Biochemist: The target is a Staygreen protein domain-containing protein from Staphylococcaceae.

Target sequence: MGLDMYIYLEDKETKEVIEYSYYRKFNALQGYFVKQYELENCGKVQLTYEMINDIYLMLNEIRHNPEKAHLLMPTFPGPFFGSYKYDQIYHAYVHQAAGDFYHAKFLDYEKYNLYFSSDW

Starting minibinder: METLEERLLKLAEQFSPEIAEFVKKNVKDASQAEIAYVYLLLNAAAALDGMEAVKLTDEDYDEADKQFKKSPEKHEFIFELKQMVMKYRKEN

Computed backbone of the complex, before any changes:
Amino acid sequence: MGLDMYIYLEDKETKEVIEYSYYRKFNALQGYFVKQYELENCGKVQLTYEMINDIYLMLNEIRHNPEKAHLLMPTFPGPFFGSYKYDQIYHAYVHQAAGDFYHAKFLDYEKYNLYFSSDW
Amino acid sequence: METLEERLLKLAEQFSPEIAEFVKKNVKDASQAEIAYVYLLLNAAAALDGMEAVKLTDEDYDEADKQFKKSPEKHEFIFELKQMVMKYRKEN
Repeated sequence: MGLDMYIYLEDKETKEVIEYSYYRKFNALQGYFVKQYELENCGKVQLTYEMINDIYLMLNEIRHNPEKAHLLMPTFPGPFFGSYKYDQIYHAYVHQAAGDFYHAKFLDYEKYNLYFSSDW
Repeated sequence: METLEERLLKLAEQFSPEIAEFVKKNVKDASQAEIAYVYLLLNAAAALDGMEAVKLTDEDYDEADKQFKKSPEKHEFIFELKQMVMKYRKEN
């Protein structure tokens, strides 16, 4: 029970879905999508290159300046959303996500649609 | 002093034989940017799963970031490894 979060690819031609990234109870990232893109429970947000780049830059700033975490990507309360501390787990997820969003910049956007989705 | 490649190979062994073999097979032809990226990827995954992860130092982080800025390229090695690690984590 709790917050599950996904980035997935949809092949534009075949409609096959590939799970690209998974996060559990990384509530700060969920909060970002709610606030910036009005994501709803069981909803999805299509990711453009510009969005991916913006999110990467934010995550990278947190990687280099972890004391800014609460300003740049604050934790976000919700039912069973996990810890709201800027602890070792928070920063491990920042590191994963920074890598995921950096790598996503180089995916074949002529072939794939990219989405962020979550449910709880 | 261990190279980043050697550290990556050791870290990969903590996951599964399939992941370790995939890394071993691919690191020889990987760019320094790819090696740095997959090292950070595996280290984050290890930390999230409660494995023995190496705590990144400022120097480790700065070195990886320097390589990424120089070599923004397609990372097929990274993509495939991410898939394997994600599957491993869901099964364990």

Structural biologist: Every structure and every effect on binding here is computed, not measured.

Biochemist: Take leucine in place of the binder's Tyr37 and asparagine in place of Leu40. Does binding improve over the start?

Structural biologist: Both sit in helix 3, where Tyr37 rests on target Gly99 and hydrogen-bonds to its backbone, while Leu40 has no lasting contact. Yes, predicted binding improves, and this becomes the working design. Leu37 meets target His103, and Asn40 hydrogen-bonds to the backbone of target His95. That bond may explain the gain, though the replacements come together.

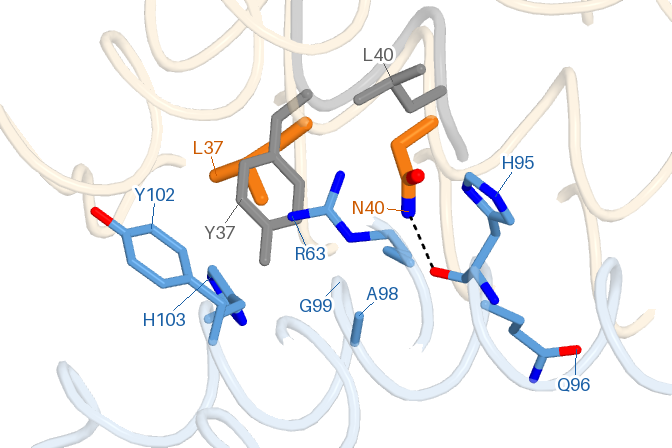
Leucine in place of Tyr37 and asparagine in place of Leu40, old side chains gray and new orange, with target residues including His95, Gly99 and His103 in blue. Dashes in these pictures mark polar contacts in a single prediction; a bond that most other predictions lack is treated as absent in the text.

Biochemist: Up, down or flat: binding with glycine in place of Ala47 and tyrosine in place of Lys82?

Structural biologist: Ala47 grazes the target. Lys82, in helix 4, hydrogen-bonds to target Ser21 and the Tyr20 backbone and forms a salt bridge with Asp100. Predicted binding is far down, with no reliable placement of the binder. Losing lysine's charge and hydrogen bonds is a plausible cause.

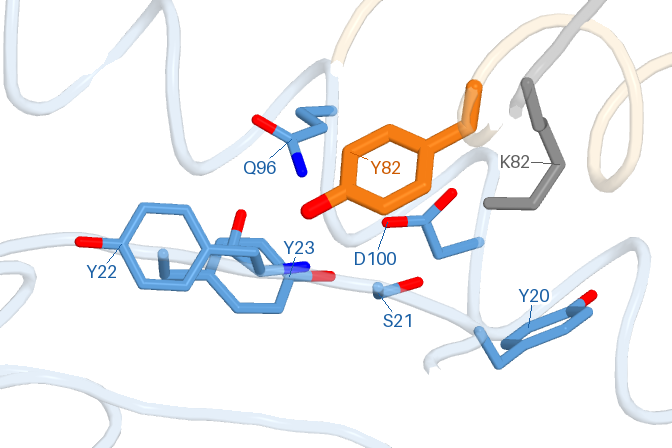
Tyrosine in place of Lys82, overlaid on the earlier pose beside target Tyr20, Ser21 and Asp100.

Biochemist: What happens with threonine in place of Asn40 and tyrosine in place of Phe68?

Structural biologist: Asn40 bonds to target His95, and the loop residue Phe68 lies against target Tyr102, adding a backbone hydrogen bond. Modelled binding gets weaker. Tyr68 touches target Tyr102 and Phe106, but both hydrogen bonds disappear. Threonine may be too short to stand in for asparagine.

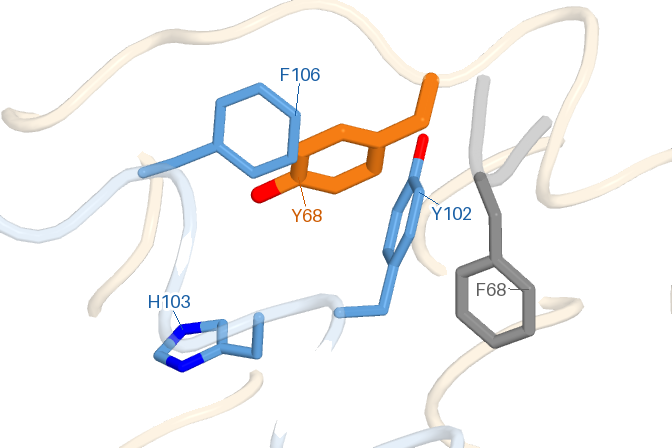
Tyrosine in place of Phe68 near target Tyr102 and Phe106, with the old binder overlaid on the new pose.

Biochemist: Is the working design improved by tryptophan in place of Tyr61 and phenylalanine in place of both Lys70 and His75?

Structural biologist: In the loop, Tyr61 touches target Arg63 and His95, and Lys70 brushes target Tyr102; His75, in helix 4, has no regular partner. Yes, predicted binding improves greatly, and all three are kept. Trp61 lies against target Arg63. Phe70 and Phe75 together cover target Tyr102, His103, Phe106 and Leu107, with a backbone hydrogen bond from Phe75 to His103. Burying this largely aromatic patch probably helps, though no replacement is isolated.

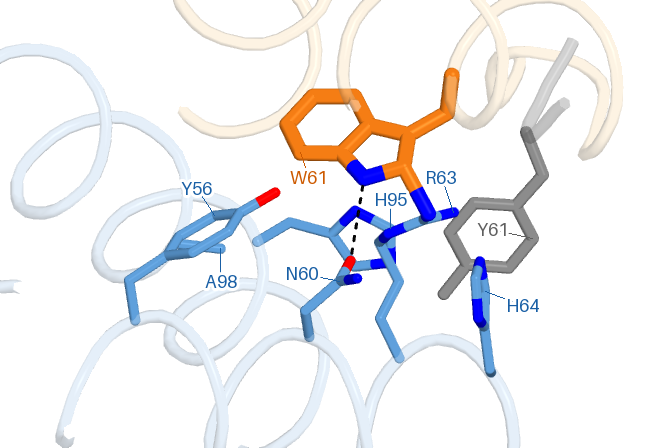
Tryptophan in place of Tyr61, near target Tyr56, Arg63 and His95.

Biochemist: Next come tyrosine in place of Leu37, glutamine in place of Asn43, lysine in place of Ala53 and isoleucine in place of Lys55. Up, down or flat?

Structural biologist: Leu37 now touches target Tyr102, Lys55 skims target His95, and the others make no lasting contact. Up, by prediction, and all four carry forward. Only Tyr37 engages the target, touching Gly99 and Tyr102 and regaining its bond to the Gly99 backbone. Elsewhere, binder Trp61 reaches target Tyr102 and binder Asp62 bonds to target Tyr56, so a better-seated loop may contribute.

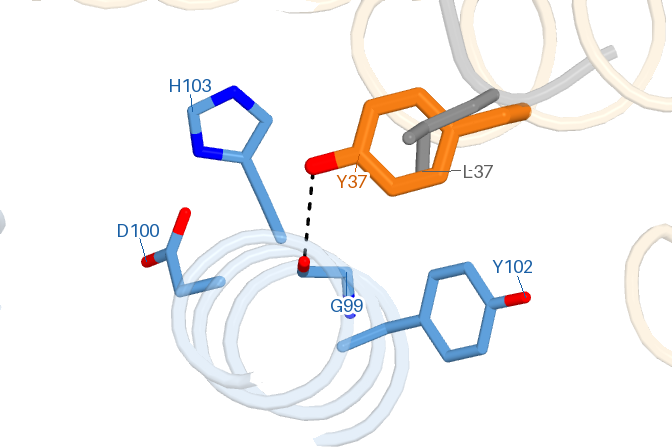
Tyrosine in place of Leu37, near target Gly99 and Tyr102.

Biochemist: What happens if we go with alanine in place of Leu48 and asparagine in place of Gln67?

Structural biologist: Leu48, in helix 3, covers target Ile89, Ala92 and Tyr93; Gln67 has no steady partner. Predicted binding is roughly unchanged, so the working design stays. Ala48 retains only target Tyr93, suggesting that leucine's full bulk is dispensable.

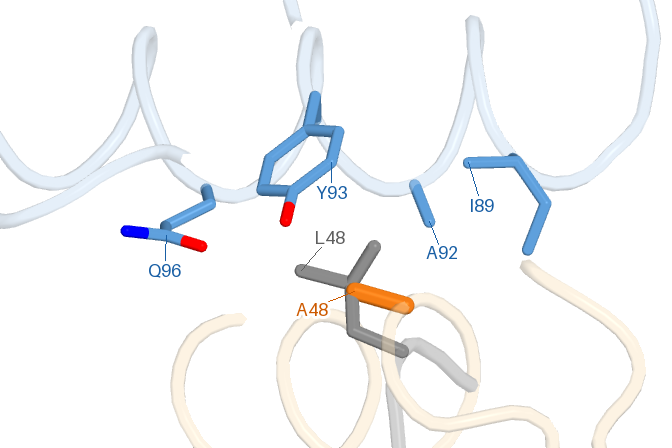
Alanine in place of Leu48, near target Ile89, Ala92 and Tyr93.

Biochemist: Does binding improve with methionine in place of Asn40, leucine in place of both Trp61 and Arg89, and tyrosine in place of Phe75?

Structural biologist: Asn40 and Arg89 hydrogen-bond to target His95 and Gln96 respectively. Trp61 spans target Tyr56, Arg63, Ala98 and Tyr102, and Phe75 sits on the aromatic patch. No, computed binding declines. Met40 touches target Arg63 and His95 without bonding, Leu61 keeps only target Tyr102, Tyr75 loses target Leu107, and Leu89 disengages. Lost hydrogen bonds and thinner packing probably share the blame.

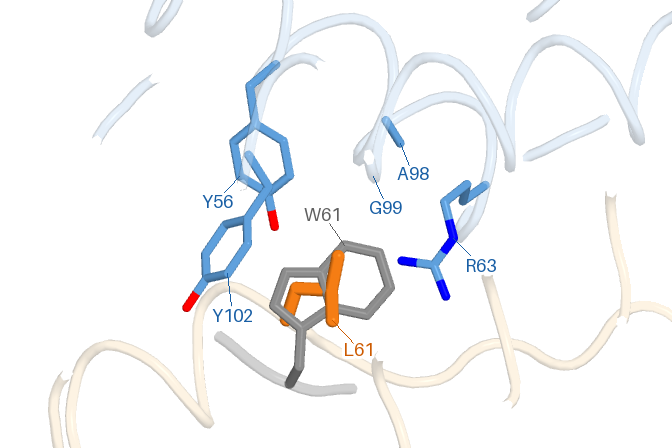
Leucine in place of Trp61, near target Tyr56, Arg63 and Tyr102.

Biochemist: Up, down or flat with methionine in place of Asn40 and glycine in place of Ala44?

Structural biologist: Asn40 bonds to target His95, and Ala44, a helical turn away, nestles against target His95 and Gln96. Far down, in the prediction. Met40 touches only target Arg63, Gly44 hardly reaches the surface, and the binder's loop loses contacts. Glycine removes a methyl group and may also loosen helix 3.

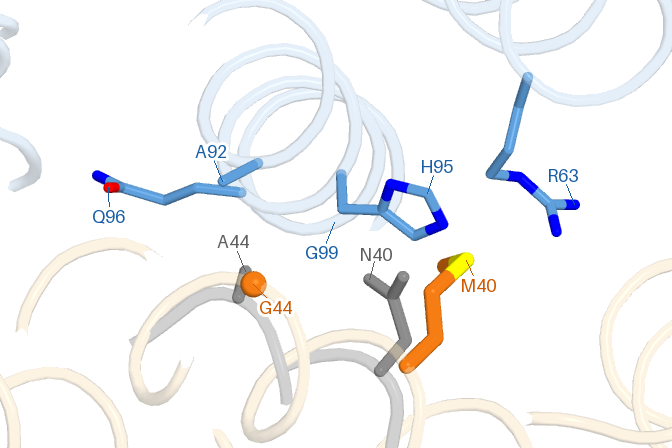
Methionine in place of Asn40 and glycine in place of Ala44, near target Arg63, His95 and Gln96.

Biochemist: What happens with glycine in place of Phe68 and leucine in place of Lys69?

Structural biologist: Both loop residues now just brush target Phe106, and Lys69 also grazes target Tyr102. Predicted binding hardly changes, and neither replacement is kept. Gly68 has no lasting contact and Leu69 only skims Phe106, so these positions seem peripheral.

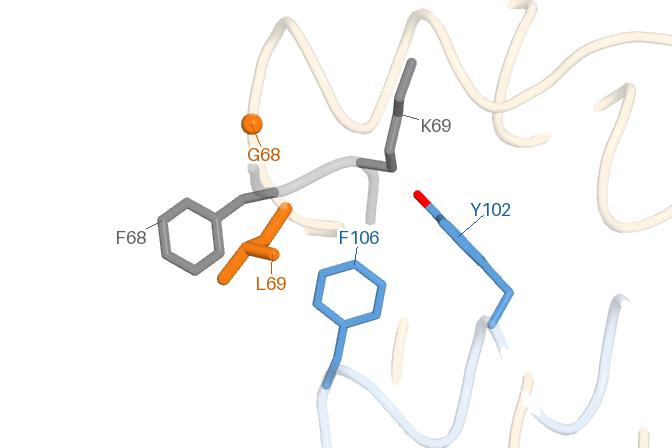
Glycine in place of Phe68 and leucine in place of Lys69, near target Tyr102 and Phe106.

Biochemist: Consider threonine in place of Tyr37, phenylalanine in place of Lys82, and serine in place of both Thr57 and Met86. Is that variant better than the working design?

Structural biologist: Tyr37 bonds to target Gly99, Lys82 pairs with target Asp100, Thr57 grazes target His95, and Met86 lies along the target's strand from Glu19 to Ser21. No, predicted binding declines sharply. There is no trustworthy pose to read contacts from. Both variants with a ring at binder position 82 end this way, which suggests the lysine matters, though neither isolates it.

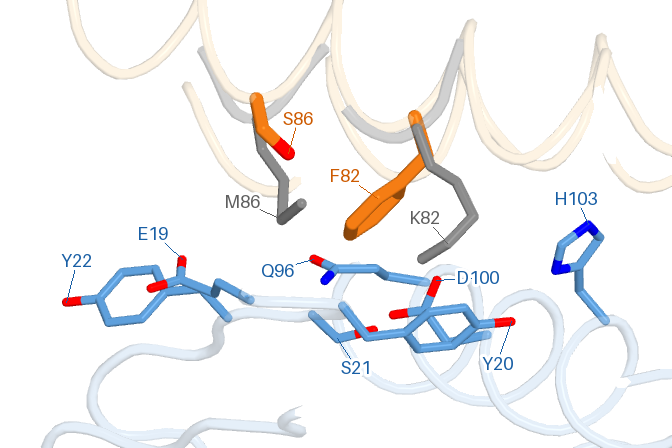
Phenylalanine in place of Lys82 and serine in place of Met86, overlaid on the earlier pose beside target Glu19, Tyr20 and Asp100.

Biochemist: Up, down or flat with asparagine in place of Gln32, methionine in place of Asn40 and glycine in place of Ala44?

Structural biologist: Gln32, in helix 3, has no regular partner; Asn40 and Ala44 both meet target His95. Modelled binding is far down. The binder shifts, Met40 lies against target Arg63 and His95, and Gly44 makes only glancing contact. A new salt bridge from binder Asp65 to target Arg63 apparently cannot offset the same pair of replacements as before.

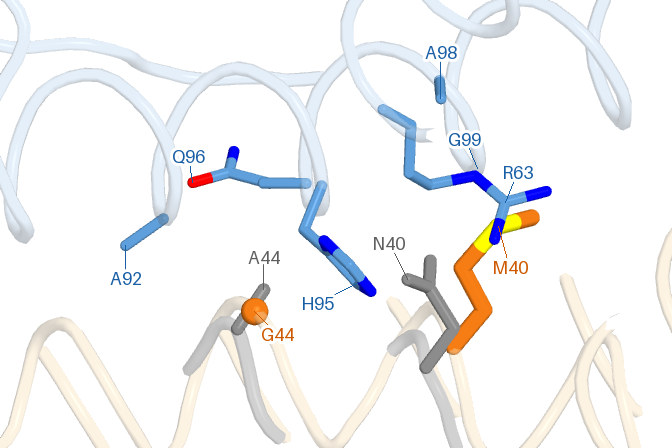
Methionine in place of Asn40 and glycine in place of Ala44, near target Arg63, Ala92 and His95.

Biochemist: What happens if we go with phenylalanine in place of Leu48 and glutamine in place of Phe70?

Structural biologist: Leu48 covers target Ile89, Ala92 and Tyr93, and Phe70 covers target Tyr102, His103 and Phe106. Binding is expected to get much weaker, and no dependable pose emerges. A ring may crowd position 48, glutamine may cover the aromatic patch poorly, or both.

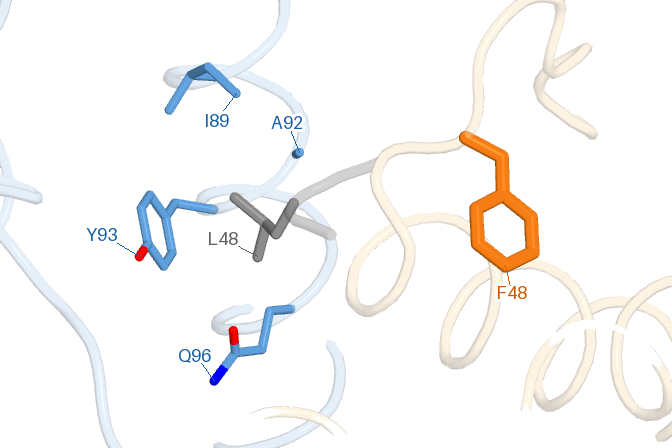
Phenylalanine in place of Leu48, overlaid on the earlier pose beside target Ile89, Ala92 and Tyr93.

Biochemist: Does binding improve with aspartate in place of Leu48, lysine in place of Trp61, tyrosine in place of Phe75 and valine in place of Ile78?

Structural biologist: Leu48 sits by target Tyr93, Trp61 reaches from target Tyr56 to Tyr102, and Phe75 and Ile78 both touch target His103. No, predicted binding declines steeply. In a shifted pose, Asp48 hydrogen-bonds to target Tyr93, Lys61 moves to target His95, and Tyr75 and Val78 disengage. Charged groups are costly to bury and probably suit these sites poorly.

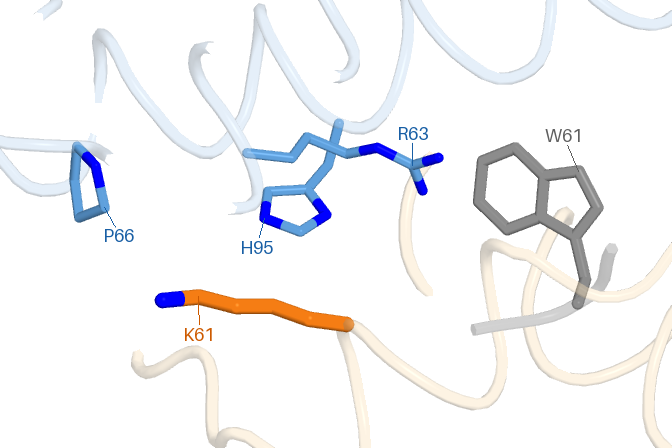
Lysine in place of Trp61 near target Arg63 and His95, with the old binder overlaid on the new pose.

Biochemist: Up, down or flat with asparagine in place of Ala44, valine in place of Leu48 and histidine in place of Phe68?

Structural biologist: Ala44 and Leu48 lie along the target's helix between Ile89 and Gln96, while Phe68 grazes target Phe106. Far down, by prediction. Asn44 meets target Tyr93 and bonds to Gln96, but Val48 and His68 lose touch. The binder moves, giving up its bonds to the backbone of target His95 and Gly99. Asparagine may be too large for alanine's spot.

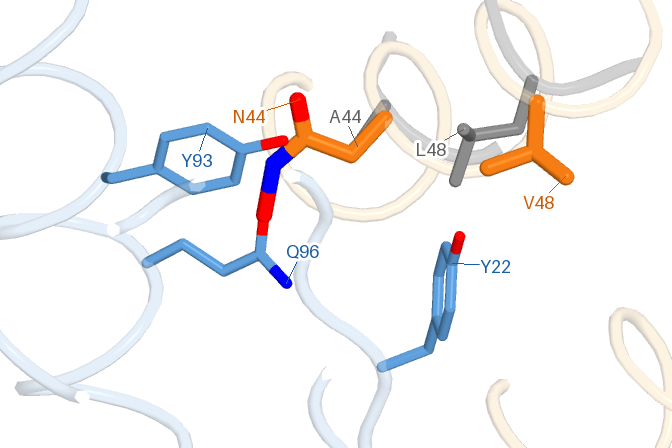
Asparagine in place of Ala44 and valine in place of Leu48 near target Tyr93 and Gln96, with the old binder overlaid on the new pose.

Biochemist: What happens with glycine in place of Ala44, phenylalanine in place of Leu56, serine in place of Thr57 and arginine in place of Gln83?

Structural biologist: Ala44 meets target His95 and Gln96. The loop's Leu56 touches target His91, Ala92 and His95, Thr57 skims that same His95, and Gln83 bonds to the backbone of target Glu19. Computed binding gets much weaker. Gly44 only brushes target Ala92, Phe56 loses it, and Ser57 and Arg83 lack steady partners. Every variant with Gly44 fares badly, hinting that the methyl matters, though it never changes alone.

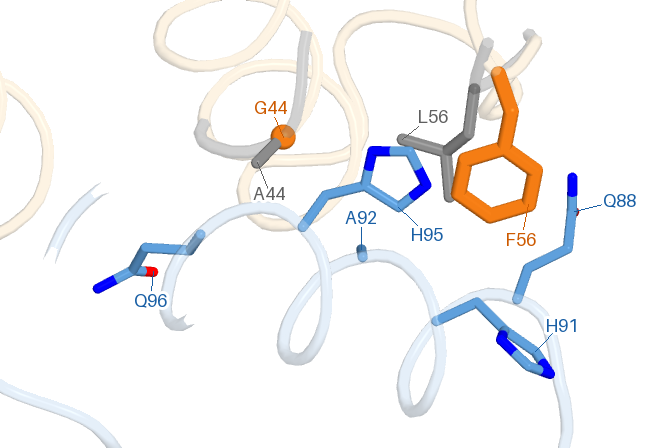
Phenylalanine in place of Leu56 and glycine in place of Ala44, near target His91, Ala92 and His95.

Biochemist: Against the working design, does binding improve with tyrosine in place of Asp58 and isoleucine in place of Lys69?

Structural biologist: Both are loop residues in faint contact, Asp58 with target His64 and Lys69 with target Tyr102 and Phe106. No, predicted binding is on a par, and neither is kept. Tyr58 lies against target Arg63 and hydrogen-bonds to His64, and Ile69 meets target Phe106. The added contacts leave the flat result unexplained.

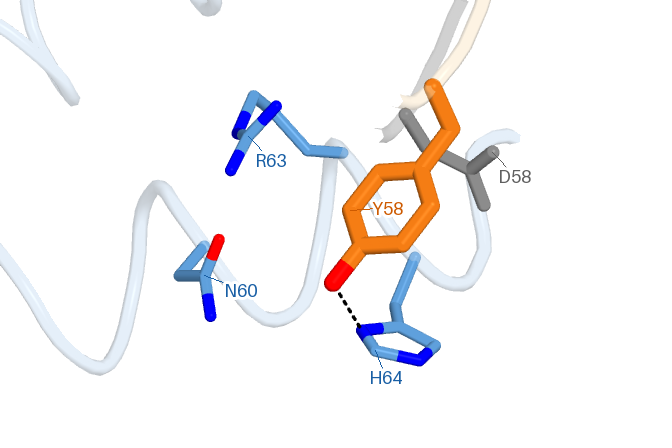
Tyrosine in place of Asp58, near target Arg63 and His64.

Biochemist: Which design is best overall?

Structural biologist: The fifth variant, predicted to bind far better than the start. It carries Asn40, Gln43, Lys53, Ile55, Trp61, Phe70 and Phe75, with Tyr37 restored.

Final sequence: METLEERLLKLAEQFSPEIAEFVKKNVKDASQAEIAYVYNLLQAAAALDGMEKVILTDEDWDEADKQFKFSPEKFEFIFELKQMVMKYRKEN

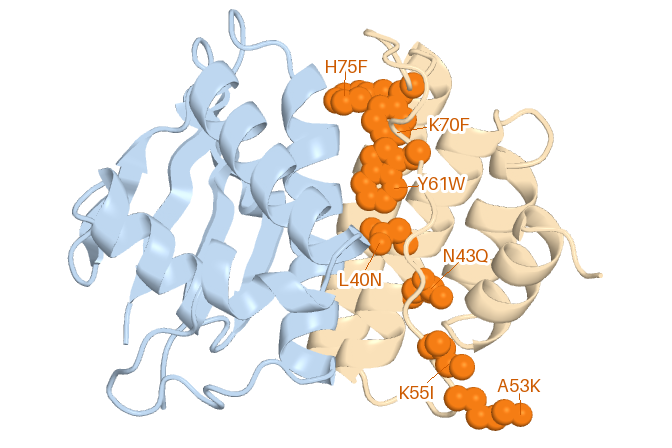
The final complex, with the target pale blue, the binder pale orange and side chains that differ from the start as orange spheres.

Biochemist: What does this target want from a binder?

Structural biologist: The predictions favor aromatic cover: binder Phe70 and Phe75 over target Tyr102, His103, Phe106 and Leu107, and binder Trp61 against target Tyr56 and Arg63. Along binder helix 3, they favor Tyr37 and Asn40 bonding to the backbone of target Gly99 and His95, a small alanine at 44, and leucine at 48, where alanine is tolerated. In helix 4, they favor keeping Lys82 paired with target Asp100, Gln83 and Met86 along the target's strand, and Arg89 bonded to target Gln96.

Since every variant combines replacements, the warnings are inferences. The predictions argue against glycine or asparagine at binder position 44, methionine or threonine at 40, rings at 82, and polar or charged residues at 48, 61 and 70. They show little to gain at the peripheral loop positions 58, 68 and 69.